Side-chain substitutions in a minibinder against a phage protein

The site on this phage protein posed a problem of mixed chemistry. Its strands and loops placed aromatic rings and small nonpolar residues among polar side chains and exposed backbone, with charged helical surface alongside. A binder had to cover the nonpolar patches while finding partners for any polar groups it shielded from water.

The target sequence was: MNIIHEHGRYSMVSAGEHQNVIAWYFCIDGHRKFGYGTKECPTLETAIRDYRKGLESDIKHSKERVAYHSERDKMLTQELKELEKDYENV

The starting design, a helical minibinder of 90 residues, was: SKEEERVKLILKFFQKNAGKIVSLVKGISKKDAVNIGFVGVVFGIEDGLSEDEIIEDIVNSIKVQHSDVDPDKLRALIKSLVKKLFKLLQ

Predicted starting complex, target first:
Amino acid sequence: MNIIHEHGRYSMVSAGEHQNVIAWYFCIDGHRKFGYGTKECPTLETAIRDYRKGLESDIKHSKERVAYHSERDKMLTQELKELEKDYENV
Amino acid sequence: SKEEERVKLILKFFQKNAGKIVSLVKGISKKDAVNIGFVGVVFGIEDGLSEDEIIEDIVNSIKVQHSDVDPDKLRALIKSLVKKLFKLLQ
Repeated sequence: MNIIHEHGRYSMVSAGEHQNVIAWYFCIDGHRKFGYGTKECPTLETAIRDYRKGLESDIKHSKERVAYHSERDKMLTQELKELEKDYENV
Repeated sequence: SKEEERVKLILKFFQKNAGKIVSLVKGISKKDAVNIGFVGVVFGIEDGLSEDEIIEDIVNSIKVQHSDVDPDKLRALIKSLVKKLFKLLQ
């Protein structure tokens, strides 16, 4: 792999070429995170912005899952309390 | 060569199936969908990635550029395409 852009921990590299398609990868500490199939290598600024957007989307999705399960816990807890009260009086 | 025939088959596969990706992912061009899938599989195989690692690489590469896509639906689609492709490559 050839380093095209580099700043600190962050880099854009070329992984190679097949059928006139060049593989560009964004890397952190030399570890590939995601790739591009574009004609030209993206700037490091573009890749960092894309990475940030991906992280923000993942956090949003994770928070939605947490909220769903939190609400489910409340509903199940309430149903259990009602069952226990009903059974206590029978 | 057998390797070049495999690479061309992978490219044609994504050219034929990119419409499914374009339908799910708002704003992705057919060219980008083809190239990201092609790069992910070809260079994933060369680097010895597992099928699951290849799937995640392609998902991440699309998701960071198109953060509005439902990541679960995207993963299911890419998994289906990659599994079908690897069956054809056997």

All structures and binding outcomes described here were computed, and none was tested by experiment. Each variant carried one substitution in the binder and was compared with the working design, the best obtained up to that point.

The first substitution was S61->L, in the binder's third helix, where serine lay against target G35 and hydrogen-bonded to its backbone. Introduced into this binder, it was a large setback for predicted binding. No reliable bound arrangement emerged. Leucine cannot make that hydrogen bond and was probably too bulky to sit so near the strand.

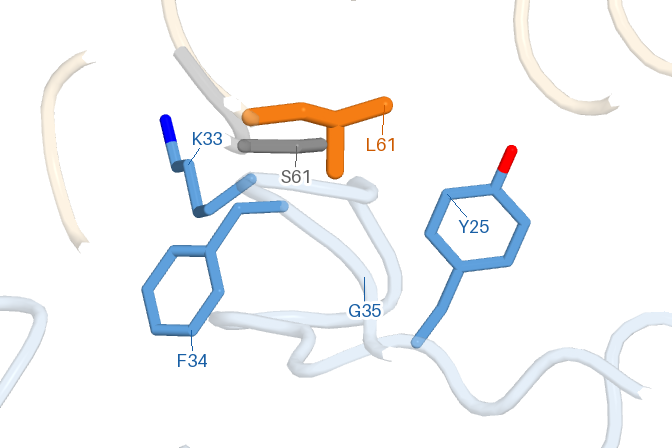
S61->L beside target Y25, K33, F34 and G35, with the old side chain in gray, the new one in orange and target residues in blue. In every panel, a dashed line is a polar contact in that particular model; the discussion ignores those that don't recur across predictions.

In the second helix, F43->A replaced a ring that rested on target A15, G16, E17, H18 and A23. Carrying it, the binder was severely impaired in predicted binding. The complex could not be modelled with confidence, which suggested that a methyl group left too much of this shallow surface uncovered.

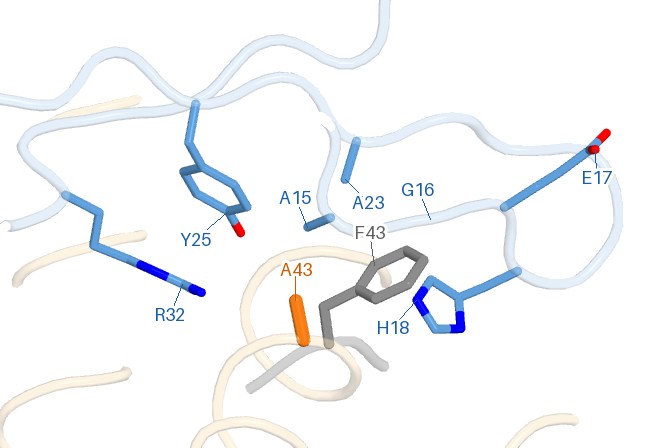
F43->A with target A15 through H18, A23, Y25 and R32.

F38->L, in the same helix, changed a residue that touched target H18, Q19 and V21. It gave a predicted affinity that was greatly compromised. Leucine reached only V21, while binder K8 lost target Q19, and binder V39 and D57 lost target Y25. The flat ring apparently spanned a surface that a shorter, branched side chain could not.

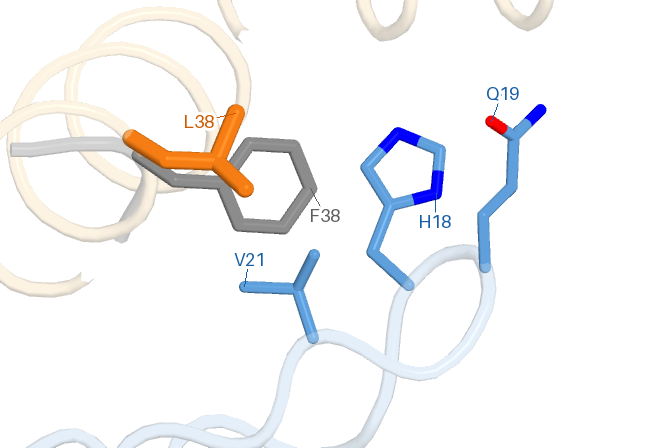
F38->L with target H18, Q19 and V21.

V7->A shortened a first-helix side chain that lay against target H18. Compared with the working design, the variant was predicted to bind better. Alanine still touched H18, and binder E4 gained a hydrogen bond to that histidine, perhaps because the smaller neighbor allowed a closer approach. The substitution was carried forward into the working design.

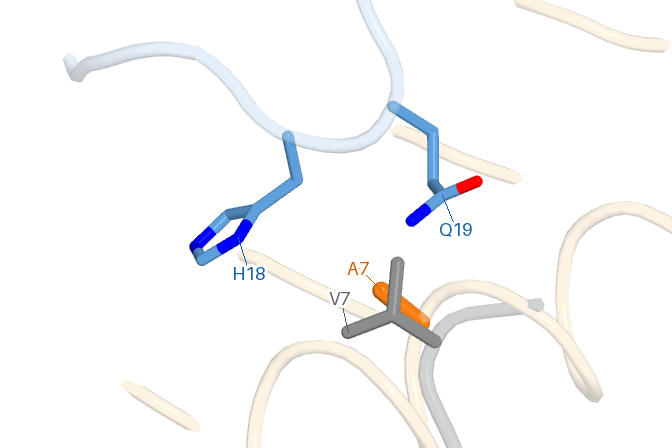
V7->A with target H18 and Q19.

The adjacent binder residue, which leaned on target Q19, was changed by K8->L. Swapping in leucine left an about equally good binder in the prediction. The Q19 contact persisted, and the backbone of binder E4 gained a hydrogen bond to Q19. Lysine's hydrocarbon stem therefore seemed more relevant than its charge. The working design kept K8.

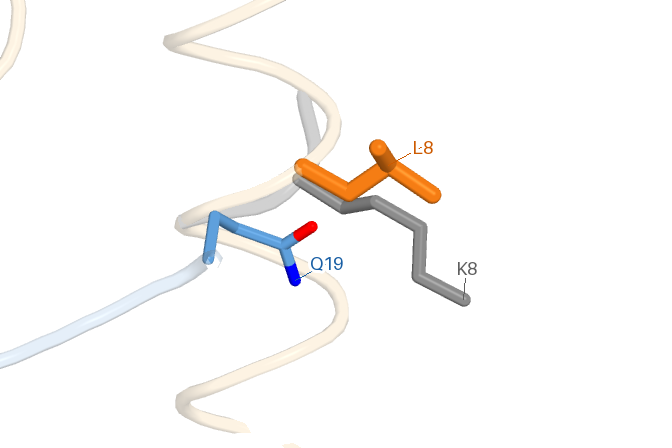
K8->L with target Q19.

F43->Y added a hydroxyl to the ring covering target A15 through H18 and A23. Versus the working design, it was predicted to bind far worse. Tyrosine kept most of the packing and hydrogen-bonded to the backbone of target G16 and E17, but binder A7 lost target H18 and binder D57 lost its bond to target Y25. Accommodating the hydroxyl may have shifted the binder at a cost that the new bonds did not repay.

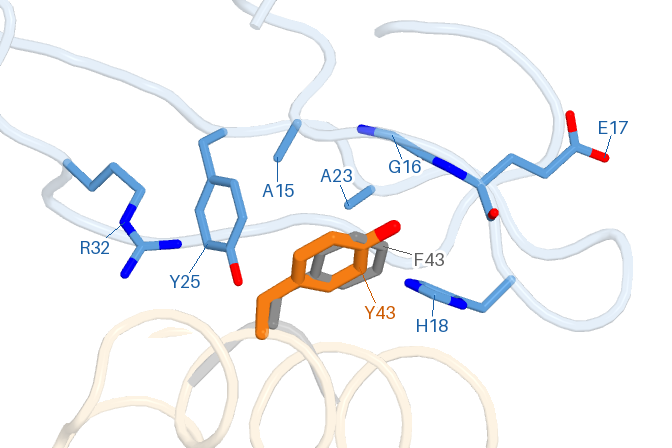
F43->Y with target A15 through H18, A23, Y25 and R32.

E4->L replaced the first-helix glutamate that now hydrogen-bonded to target H18. In the model, this was a large setback for binding. Leucine only grazed target Q19. Binder A7 and E46 lost, respectively, their packing and hydrogen bond with H18, and binder K8 lost Q19. The glutamate appeared to help hold this whole corner in place.

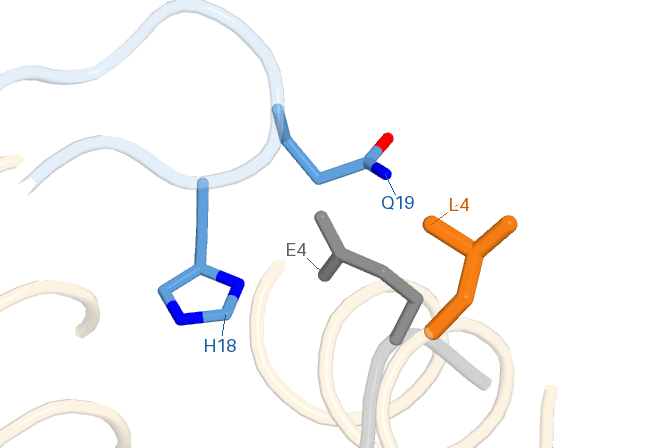
E4->L with target H18 and Q19.

E4->Q exchanged the carboxylate bonded to target H18 for an amide of similar size. Carrying it, the binder was impaired in predicted binding. Glutamine merely brushed target Q19, and binder A7 came away from H18. Length and polarity were seemingly insufficient without the negative charge, which makes a stronger acceptor for a histidine NH.

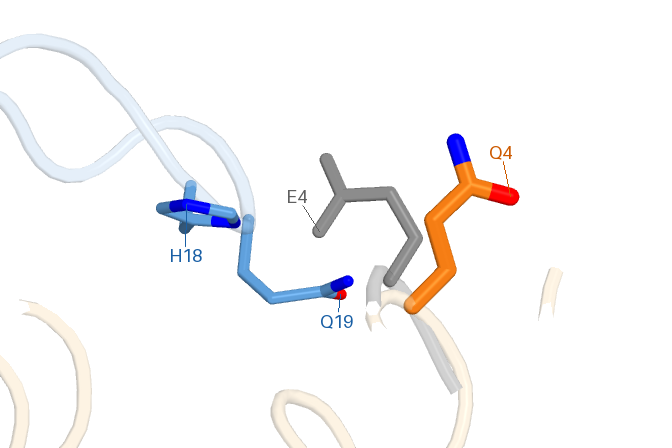
E4->Q with target H18 and Q19.

F38->L was then made in the A7 background, again replacing the ring on target H18, Q19 and V21. The computed affinity was compromised, though by a smaller margin than before. Leucine again retained only V21, while binder D57 lost its bond to target Y25 and binder S61 its packing on target G35. The repeated pattern supported a need for the ring's reach.

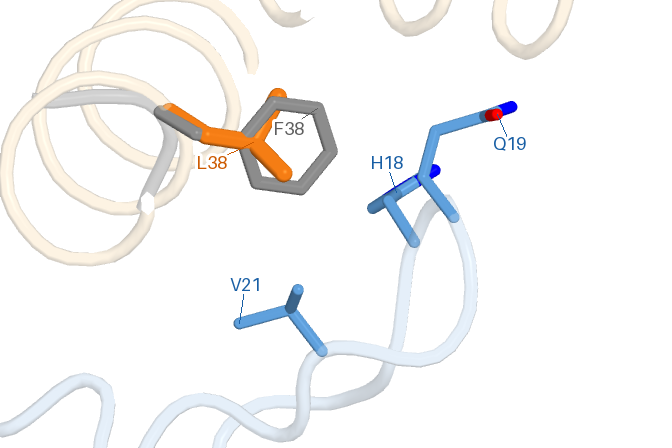
F38->L in the A7 background, with target H18, Q19 and V21.

F38->Y placed a hydroxyl on the same ring over target H18, Q19 and V21. Against the working design, its predicted binding was far worse. Tyrosine preserved those contacts and bonded to the H18 backbone, yet binder E4 and A7 lost H18 and binder L11 lost Q19. The hydroxyl probably displaced the first helix, so that a local gain came with wider losses.

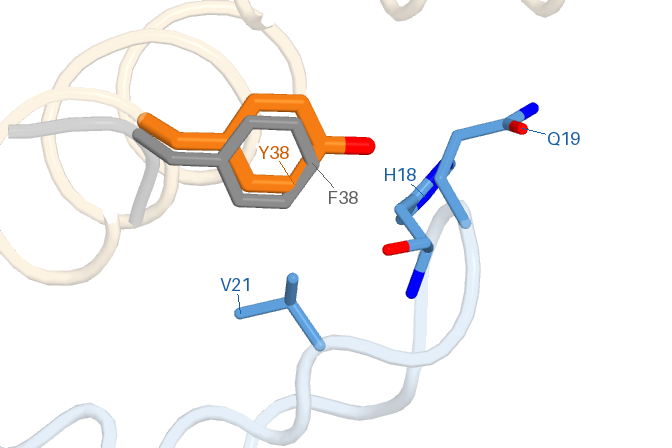
F38->Y with target H18, Q19 and V21.

D32->E lengthened a second-helix aspartate that made only marginal contact with target T38. Swapping it in left a weaker predicted binder. Glutamate formed no persistent contact with the target. So small a change at the interface did not explain the outcome.

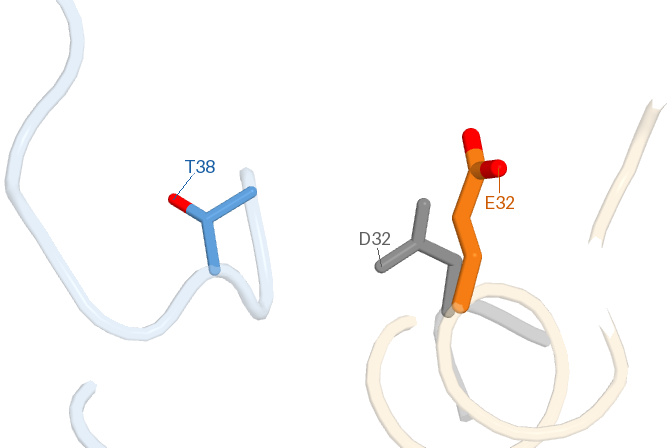
D32->E with target T38.

E4->V put a branched, nonpolar residue in place of the hydrogen-bond partner of target H18. Versus the working design, it was expected to bind worse. Valine scarcely reached target Q19, and binder A7 lost H18. Like leucine, it had no group that could accept the histidine's hydrogen bond.

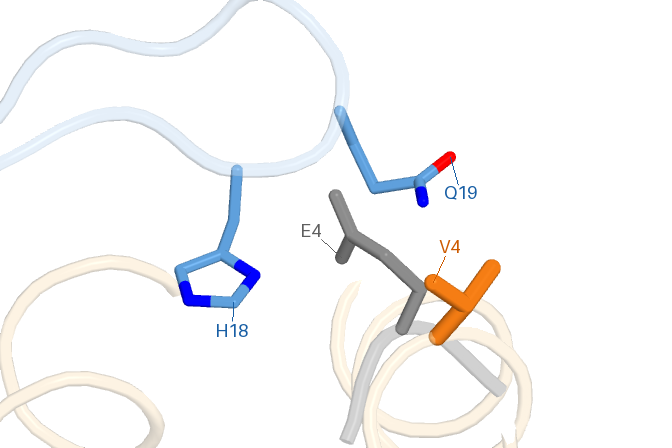
E4->V with target H18 and Q19.

E4->R reversed the charge of the side chain bonded to target H18. Introduced into this binder, it was a setback for predicted binding. Arginine only skimmed target Q19, and farther away binder V39 and D57 lost target Y25. A positively charged donor was presumably a poor match where an acceptor had served.

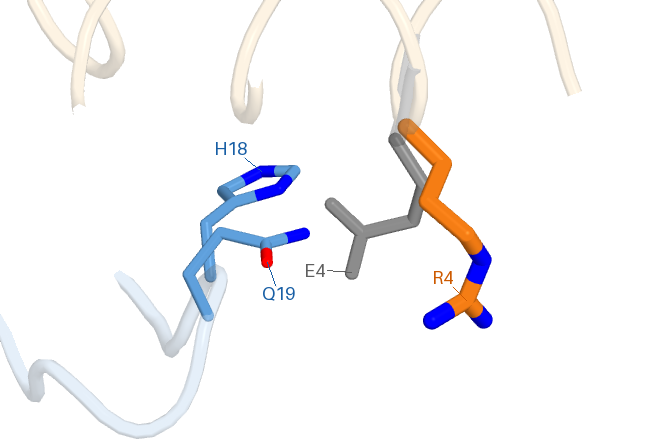
E4->R with target H18 and Q19.

E4->T substituted a short, hydroxyl-bearing side chain for the glutamate at target H18. Carrying it, the binder was impaired in computed binding. Threonine made only fleeting contact with target Q19, while binder A7 lost H18 and binder K8 lost Q19. It probably lacked both the reach and the charge required.

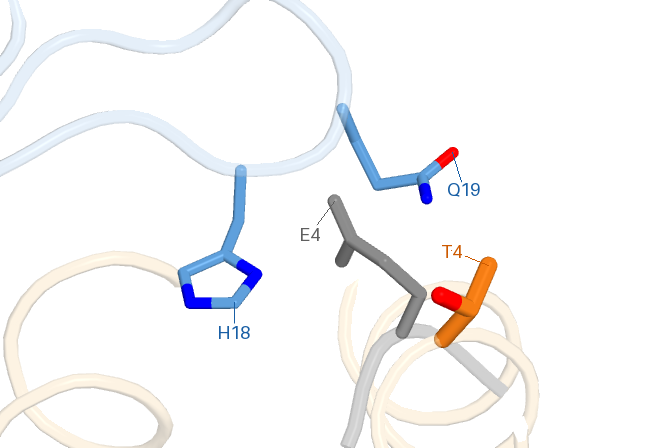
E4->T with target H18 and Q19.

In the third helix, D57->F replaced an aspartate that hydrogen-bonded to target Y25. It gave a predicted affinity that was improved. The ring settled against target Y25, R32, F34 and G35. Binder D47 added packing to its salt bridge with R32, although binder V39 lost Y25. Burying aromatic surface and the arginine's stem plausibly outweighed an exposed hydrogen bond. F57 joined A7 in the working design.

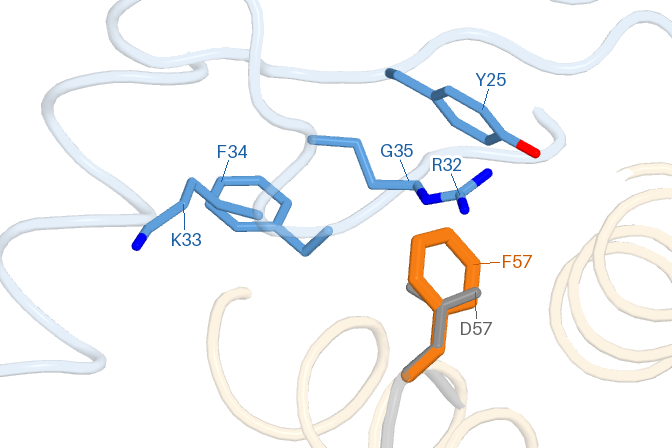
D57->F with target Y25 and R32 through G35.

E4->G removed a side chain that, in this new background, hydrogen-bonded to target H18 and Q19, including the Q19 backbone. Compared with the working design, the variant was predicted to bind worse. Glycine kept no lasting contact with the target. The lost bonds were the likely cause, and glycine may also have loosened the helix.

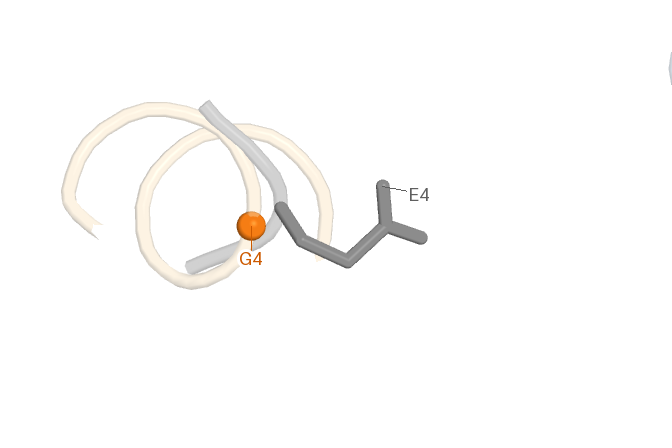
E4->G, with the old binder laid onto the new pose and no target residue close enough to be drawn.

F57->E put an acid in place of the ring lying on target Y25, R32, F34 and G35. The swap left a weaker binder in the prediction. Glutamate touched and hydrogen-bonded to Y25 and formed a salt bridge with R32, but missed F34 and G35. These polar interactions, which compete with water, seemed worth less than the ring's coverage.

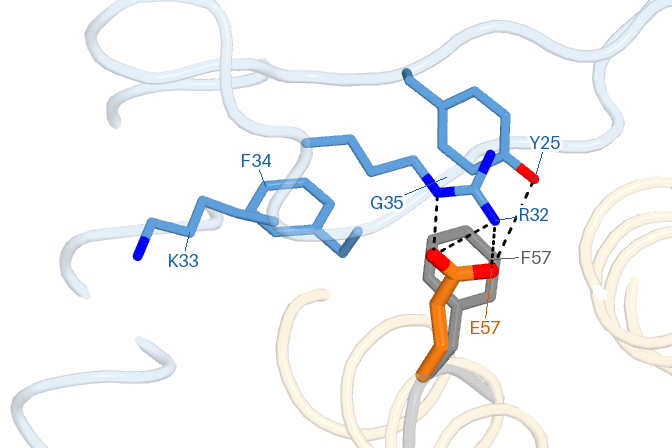
F57->E with target Y25 and R32 through G35.

F57->Y added a hydroxyl to that ring on target Y25, R32, F34 and G35. Versus the working design, it was predicted to bind worse. Tyrosine kept the packing and bonded to the G35 backbone, while binder E4 gained packing on target H18 but lost its bond to the Q19 backbone. The contacts offered no clear explanation, though stripping water from the hydroxyl may have been costly.

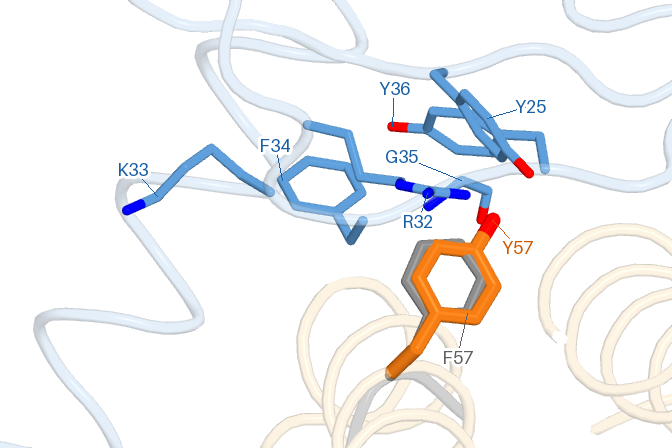
F57->Y with target Y25 and R32 through Y36.

I36->V trimmed a second-helix residue that only grazed target G37. In the model, it was a neutral change for binding. Valine had no consistent target contact, suggesting that the original one contributed little. The working design kept I36.

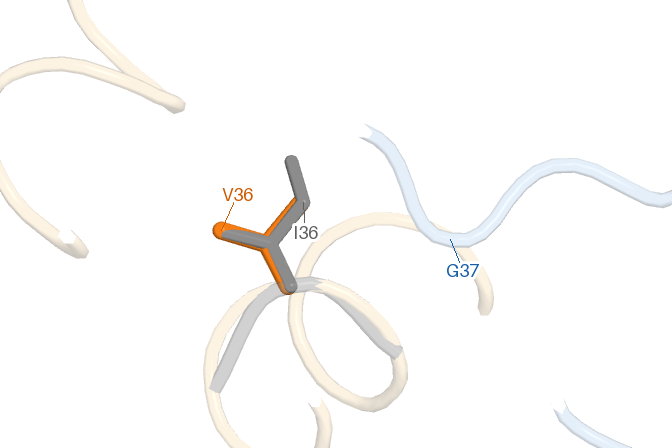
I36->V with target G37.

The best design overall thus carried V7->A and D57->F. Its interface was modelled with confidence, and it was predicted to bind better than the starting design.

Its sequence was: SKEEERAKLILKFFQKNAGKIVSLVKGISKKDAVNIGFVGVVFGIEDGLSEDEIIEFIVNSIKVQHSDVDPDKLRALIKSLVKKLFKLLQ

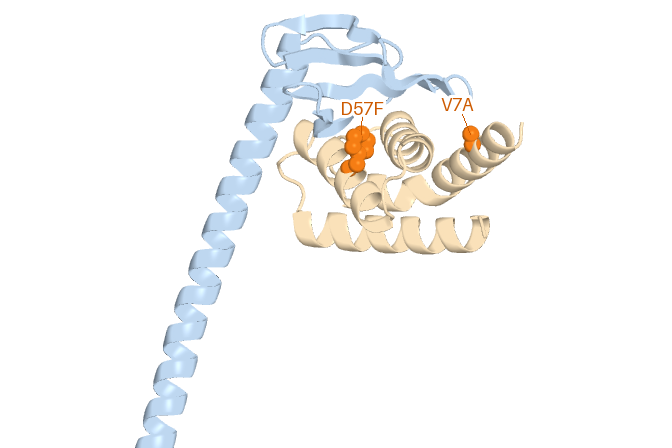
The whole final complex, with the target in pale blue, the binder in pale orange and the side chains that differ from the start as orange spheres.

Taken together, the predictions favored phenylalanine at three binder positions: 38 over target H18, Q19 and V21; 43 over target A15 through H18 and A23; and 57 against target Y25, R32, F34 and G35. Around target H18 and Q19, they favored glutamate at binder position 4 over every replacement tried, and alanine over valine at position 7. Beside target G35, they favored the small, hydrogen-bonding serine over leucine at binder position 61. Aspartate was preferred to glutamate at position 32 for unclear reasons, whereas positions 8 and 36 tolerated the changes made. Other modelled contacts, including binder E46 with target H18 and the salt bridges from binder D47 and K63 to target R32 and D58, were not probed by substitution.

The changes to avoid, on these predictions, were shrinking the rings, returning an acid to position 57, removing the carboxylate at position 4 and placing leucine against target G35. Tyrosine was also disfavored at all three aromatic positions, even though it gained hydrogen bonding to the target backbone each time. The models favored covering this surface with plain aromatic rings while preserving the polar contacts around them.